# Nanobody swaps against a Stackebrandtia monooxygenase

The target is antibiotic biosynthesis monooxygenase from Stackebrandtia: MFIQIVQAETSDADELKAAFDHWLEHLAPDAIGWLGTTAGVTADNKFIALVRFTSVEDARANSNRPEQHNWWMETSKLFSGDVVFHDCTKTLKFLDGGSDDAGFVQVMQGPVSDVAKLETAQEQATEVMTEFRPEIIGSNIAIHPDRQHYTEAIYFTSEAAAREGEKKEPPQELKDLFDEDEMTPESMTFFDLTDPWLHSL

The starting binder is this nanobody, numbered sequentially: EVQLVESGGGLVQPGGSLRLSCAASGYTDDIIFMGWYRQAPGKGREFVAAINTFGSTAYADSVKGRFTISRDNSKNTVYLQMNSLRAEDTAVYYCAALTPFGDGRFYWGQGTQVTVSS

A model of the two together, with the target as the first chain:
């Protein structure tokens, strides 16, 4: 699975939602290798999207379609600065990955020093995490091309449940699997999507 | 990996015309559109016009009917023909190119000043 991360600033969240809905109605039926999209705009006007494809080759073939170019030209009018892309060919997931039933999505970005260790820890943590945080219904982790950063979308039943879960002390097994020194408020960026735009095939 | 070089800015009277050019060089194969943004003093950058690799165009409402974007089929060069210029068109005009893959992002030129005054 390939995930393209798209980030930009916009003060036009309603128009951007309309552009996303237009894409779903008119472009998605013929999209090449598209599996689904998680997107939204934060309260402080930050747009982020995780666009999932079967492969980077399918994503590139889809991008080369004239309709996709036109959609980008019209949609990019809504951004107030640079648009940033991360093309992630290394992905991990918790449970089945994304969920369109999520009431809240938190996107996190941070450093990673050892991708192989993170992958092993993610695999070993699945049962314990499911019991510890049952409000997490899935996640997708996308390793950036530099292999030194990641983006994770975490799918929650609700924001309220997510915030209650943040207060819980993690069990020792999870502490032993993950390096808390890399996951600090100063090293992490958050995108809280309280009205997430969720669509999967 | 994409460099953009603008030219053609200058001083012109209201109602006058200018033609801007932007040449792209470097890794241009992944460019999906090229276009123009502008920035007046104390304001953010705003979209002006764009053209994709298939020749489709888009314009801001404020310039429709006055500005025309075109491209050179044999080169990665775009042109902005600006007619019926108004004082509110005064800005630094930036060429932009969007690449969705590799180091996907907007690439920006250095800008060229357009000043419309009597």
């Amino acid at each position: 699975m390939f995930i393209q991360i798209v980030q930009a600033e916009t003060s036009d969240a309603d128009e951007l939602k309309a552009a996303f809905d237009h894409w779903l109605e008119h472009l998605a039926p013929d999209a090449i290798g598209w599996l689904g999209t998680t997107a939204g705009v934060t309260a402080d006007n930050k747009f982020i999207a995780l666009v999932r494809f079967t492969s980077v080759e399918d994503a590139r073939a889809n991008s080369n379609r004239p309709e996709q170019h036109n959609w980008w030209m019209e949609t990019s009018k809504l951004f107030s600065g640079d648009v940033v892309f991360h093309d992630c060919t290394k992905t991990l997931k918790f449970l089945d990955g994304g969920s369109d039933d999520a009431g809240f999505v938190q996107v996190m970005q941070g450093p990673v020093s050892d991708v192989a260790k993170l992958e092993t820890a993610q695999e070993q943590a699945t049962e314990v995490m499911t019991e510890f945080r049952p409000e997490i219904i899935g996640s997708n982790i996308a390793i950036h091309p530099d292999r030194q950063h990641y983006t994770e979308a975490i799918y929650f039943t609700s924001e309220a449940a997510a915030r209650e879960g943040e207060k819980k002390e993690p069990p020792q097994e999870l502490k032993d699997l993950f390096d808390e020194d890399e996951m600090t408020p100063e090293s992490m960026t958050f995108f809280d999507l309280t009205d997430p735009w969720l669509h999967s095939l | 990996e994409v460099q953009l070089v603008e030219s053609g800015g200058g001083l012109v009277q209201p109602g006058g015309s200018l033609r801007l050019s932007c040449a792209a060089s470097g890794y241009t194969d992944d460019i999906i559109f090229m276009g123009w943004y502008r920035q007046a003093p104390g304001k953010g950058r705003e979209f002006v016009a764009a053209i994709n690799t298939f020749g489709s165009t888009a314009y801001a409402d404020s310039v429709k009917g006055r500005f025309t974007i075109s491209r050179d089929n044999s080169k990665n060069t775009v042109y902005l023909q600006m007619n019926s210029l108004r004082a509110e068109d005064t800005a630094v005009y930036y060429c932009a190119a969007l690449t969705p893959f590799g180091d996907g992002r907007f690439y920006w030129g250095q800008g060229t000043q357009v000043t419309v005054s009597s």

Every structure and binding outcome here is a computational prediction, not a measurement.

1. How would you describe the impact of A58L on binding? Positive, the prediction says. In the binder's CDR2, A58 only grazes target E74 and K77, whereas leucine rests against both and against M73. Its longer, nonpolar side chain probably fills space along this helix. Binder F106 also gains contact with target S76. This mutant becomes the working design.

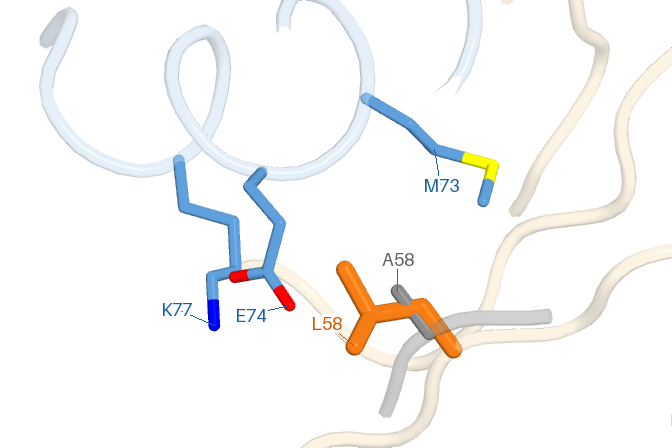
A58L beside target M73, E74 and K77, with the old side chain gray, the new one orange and target residues blue. In every panel, a dashed line is a polar contact in that particular model; the description keeps to bonds found in a majority of the models.

2. What do F101L and G104K together do to recognition of the target? Predicted recognition suffers badly. In CDR3, F101 ordinarily nestles among target F2, A59, R60, S63 and D87, while G104 forms a backbone hydrogen bond with target F85. The mutant cannot be placed reliably, so neither swap can be singled out. Both are dropped.

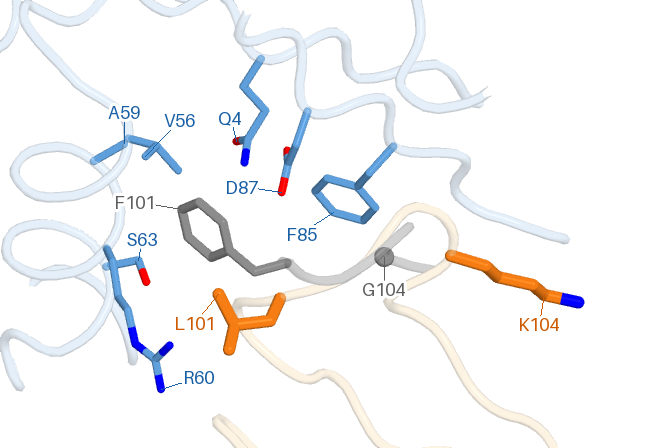
F101L and G104K near target Q4, A59, R60, S63, F85 and D87.

3. Following F101Y, how does the binder compare with the working design? It is predicted to bind far worse. Tyrosine keeps target R60 and S63 and hydrogen-bonds to N64, but loses F2, A59 and D87. Binder G102 and D103 make new contacts, while I32 loses its backbone hydrogen bond to target H69. The added hydroxyl may pull the ring out of its pocket. F101 stays.

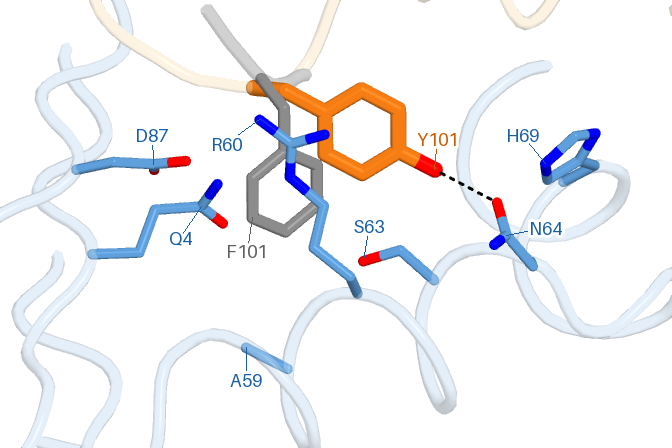
F101Y with target A59, R60, S63, N64, H69 and D87.

4. What impact do S56I and T99L have on binding? A strongly negative one is predicted. Before and after, binder position 56 in CDR2 only brushes target N70 and M73, and position 99 in CDR3 only brushes F85. Elsewhere, binder I32 loses its bond to target H69, and binder F33 loses contact with W72. The extra bulk may disturb neighboring loops, though either swap could be responsible. Neither is kept.

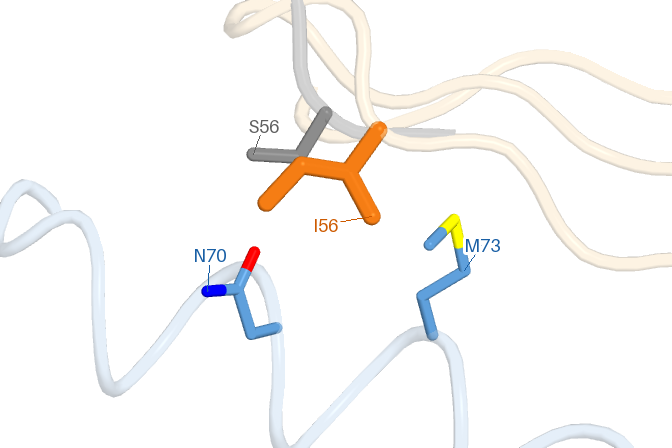
S56I beside target N70 and M73.

5. How does I51F affect recognition of the target? It suffers greatly in the prediction. Binder I51, in CDR2, hardly reaches target M73, and the mutant has no dependable bound arrangement. Interface contacts do not explain this, although this position usually faces a nanobody's core, where a ring might not fit. I51 remains.

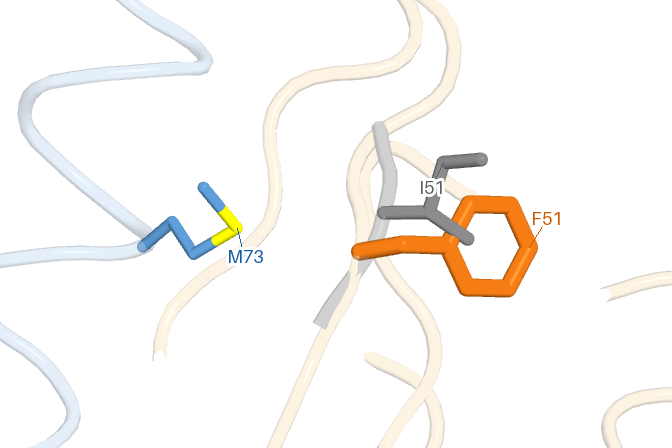
I51F near target M73.

6. With F106L, how does the binder measure up to the working design? It is expected to bind better. In CDR3, F106 touches target S76 and V83 and forms a backbone hydrogen bond with V83. Leucine gives up S76 but preserves both interactions with V83. A smaller nonpolar group may sit more comfortably beside this strand, but the contacts alone do not account for the gain. F106L joins the working design.

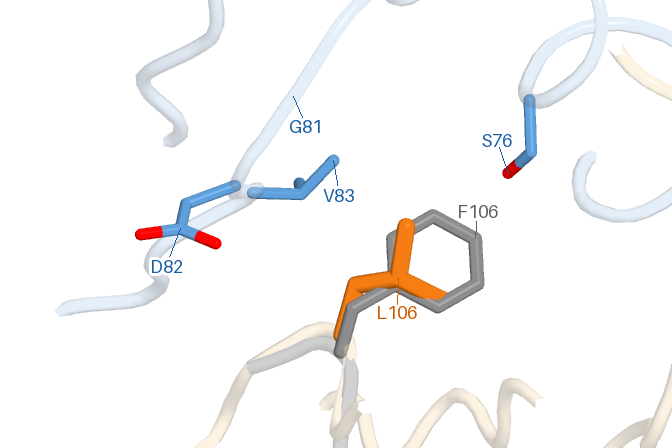
F106L with target S76, G81, D82 and V83.

7. How would you describe the combined impact of F54Y and S56D? Positive for binding, according to the prediction. In CDR2, tyrosine retains the ring's contacts with target P66 and H69, adds N64, and hydrogen-bonds to the N64 backbone. Aspartate turns serine's glancing touch on target N70 into closer contact and a hydrogen bond. Both plausibly suit this polar patch, but their contributions cannot be separated. Both are carried forward.

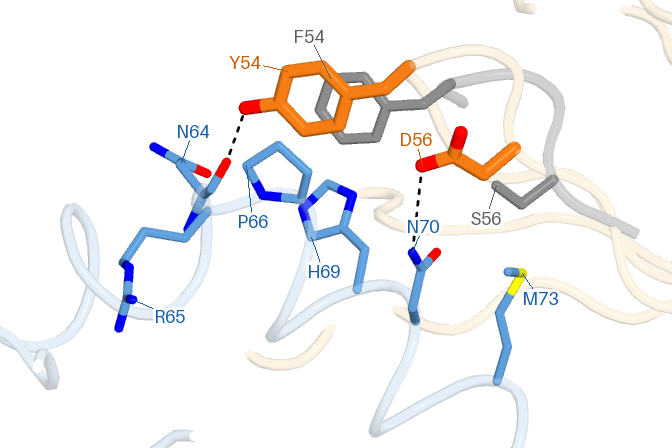
F54Y and S56D with target N64, P66, H69 and N70.

8. What happens to recognition with F101Q? It is predicted to suffer. Glutamine hydrogen-bonds to target S63 and N64 but abandons the ring's contacts with F2, A59, R60 and D87. Binder G102 and D103 gain interactions, while D30 loses its salt bridge to target R60 and I32 its bond to H69. New polar bonds seem a poor substitute for a filled pocket. The swap is discarded.

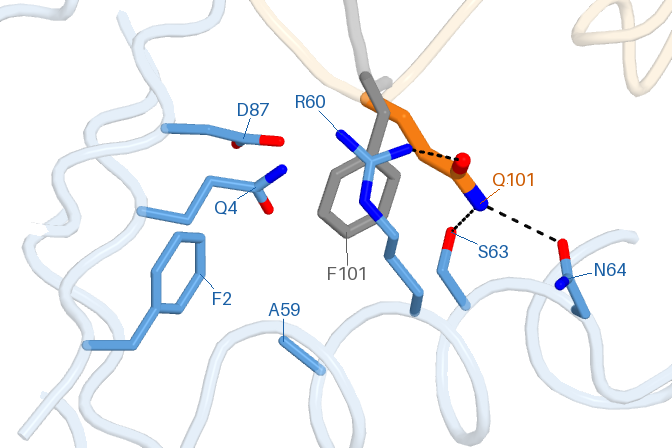
F101Q among target F2, A59, R60, S63, N64 and D87.

9. After P100L, how does the binder compare with the working design? Its computed binding is much worse. Like proline, leucine at this CDR3 position touches target F85 and bonds through its backbone to Q4, and it also reaches W72. However, binder F33 loses target W72, and binder Y54 loses side-chain contact with N64. Proline's rigidity may help shape the loop. P100 is retained.

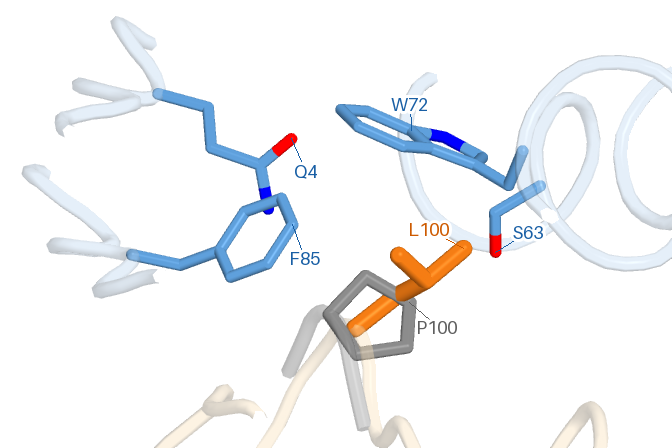
P100L with target Q4, S63, W72 and F85.

10. What is the impact of Y54R on binding? Strongly negative, the model suggests. Binder Y54 lies against target N64, P66 and H69 and bonds to the N64 backbone. With arginine, no trustworthy complex emerges. A flexible, charged chain probably cannot replace the flat ring against proline and histidine. Y54 stays.

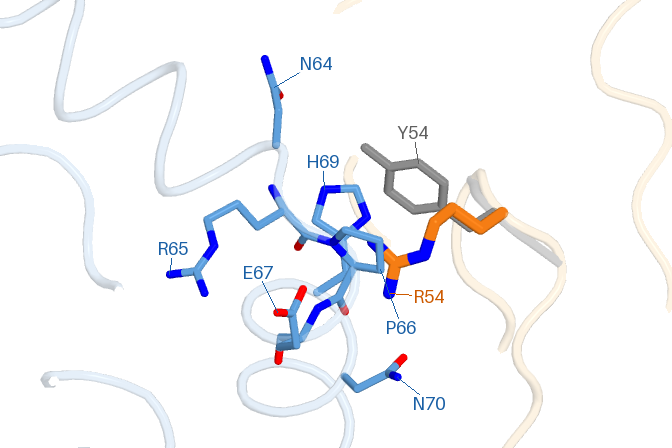
Y54R, laid onto the earlier design's pose, near target N64, R65, P66, H69 and N70.

11. How do L58D and F101K affect recognition? Predicted recognition falls sharply, and the binder's placement becomes uncertain. Binder L58 had covered target M73, E74 and K77, and F101 had filled the pocket by F2 and R60. Aspartate might be repelled by target E74 and lysine by R60, but the pair cannot show which matters. Neither is adopted.

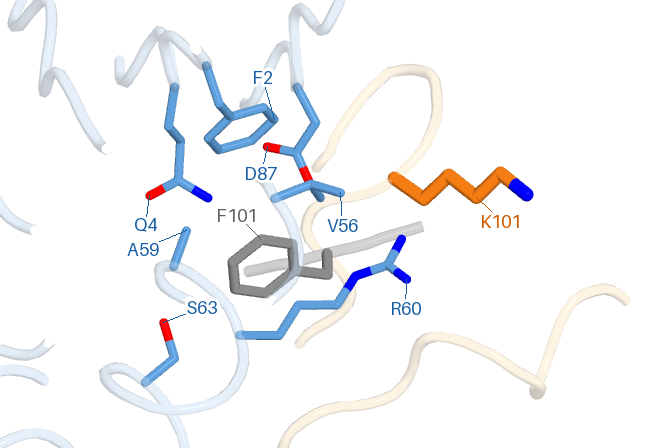
F101K near target F2, A59, R60, S63 and D87.

12. Following F33L, how does the binder fare against the working design? It is modelled to bind worse. In CDR1, F33 spans target W72, M73 and S76, while leucine reaches only the first two. Binder I32 also loses its bond to target H69, and binder N52 and Y54 lose close contact with M73 and N64, respectively. The broader ring may steady the binder on this helix. F33 is kept.

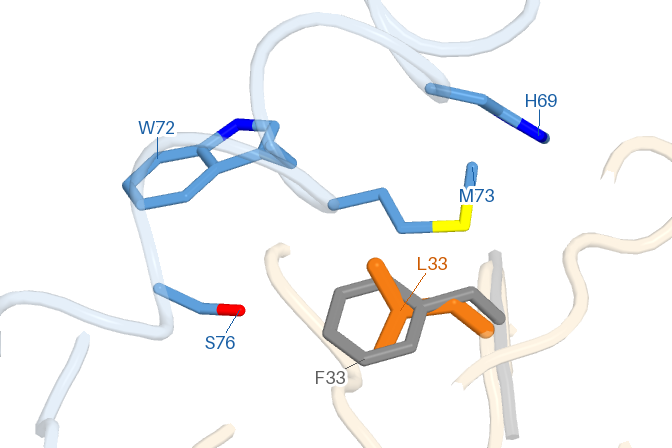
F33L with target H69, W72, M73 and S76.

13. How would you describe the impact of P100K? Negative, in terms of predicted binding. Lysine keeps proline's contact with target F85 and its backbone bond to Q4, adding a second bond to Q4 and contact with W72. Binder Y54 again loses side-chain contact with target N64. As with leucine, extra contacts apparently do not compensate for losing proline's constraint. The swap is set aside.

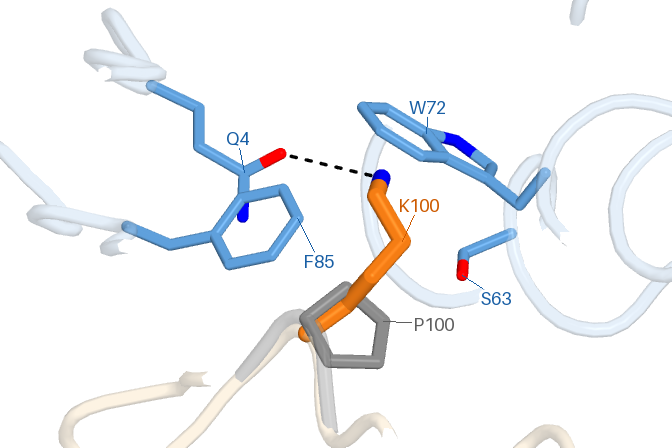
P100K beside target Q4, S63, W72 and F85.

14. What does F101W do to recognition of the target? Recognition is expected to suffer. Tryptophan preserves the contacts with target F2, A59, R60, S63 and D87 and adds a hydrogen bond to S63. Yet binder I32 loses its bond to target H69, and Y54 its close contact with N64. The larger ring may shift the other loops. F101 remains.

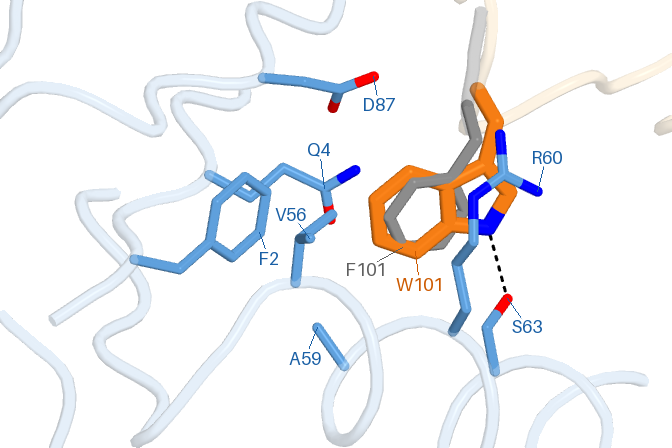
F101W among target F2, A59, R60, S63 and D87.

15. With F33Y and Y54V, how does the binder compare with the working design? It is predicted to bind far worse, with no reliable placement. One swap adds a hydroxyl where binder F33 meets target W72, M73 and S76. The other removes the ring lying against target P66 and H69, along with its bond to N64. Either could be responsible, and both are dropped.

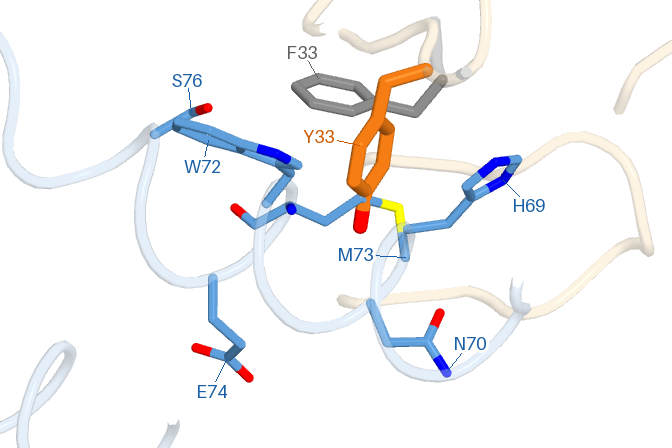
F33Y, laid onto the earlier design's pose, near target H69, W72, M73 and S76.

The best design carries F54Y, S56D, A58L and F106L. It has a confidently modelled interface and is predicted to bind far better than the starting nanobody.

Its sequence is: EVQLVESGGGLVQPGGSLRLSCAASGYTDDIIFMGWYRQAPGKGREFVAAINTYGDTLYADSVKGRFTISRDNSKNTVYLQMNSLRAEDTAVYYCAALTPFGDGRLYWGQGTQVTVSS

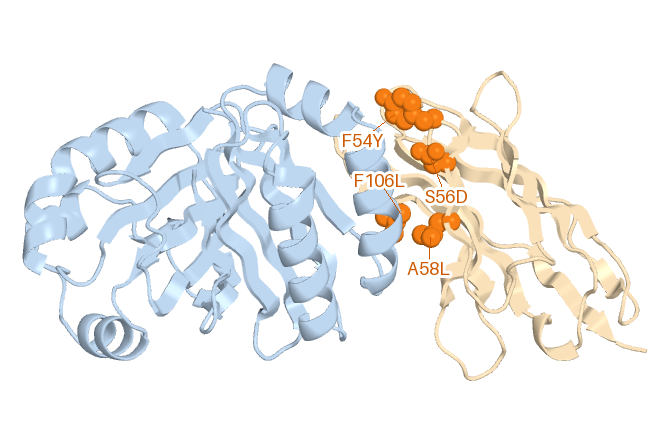
The whole final complex, with the target pale blue, the binder pale orange and side chains that differ from the start as orange spheres.

What, then, does this target want from a binder? Along the target helix bearing W72, M73 and K77, the predictions favor nonpolar coverage from binder F33 and L58. Near target N64, P66, H69 and N70, they favor an aromatic ring and hydrogen-bonding groups, supplied by binder Y54 and D56 as a pair. In CDR3, they favor rigid proline at 100, phenylalanine at 101 for the pocket by target F2 and R60, and leucine at 106, with backbone bonds to target V83, F85 and D87.

The predictions argue against polar or larger replacements at binder 101, leucine or lysine at 100, leucine at 33, phenylalanine at 51 and arginine at 54. They also suggest protecting the bond from binder I32 to target H69, which several poorer mutants lose. An added local contact is no sure gain when the rest of the interface gives way.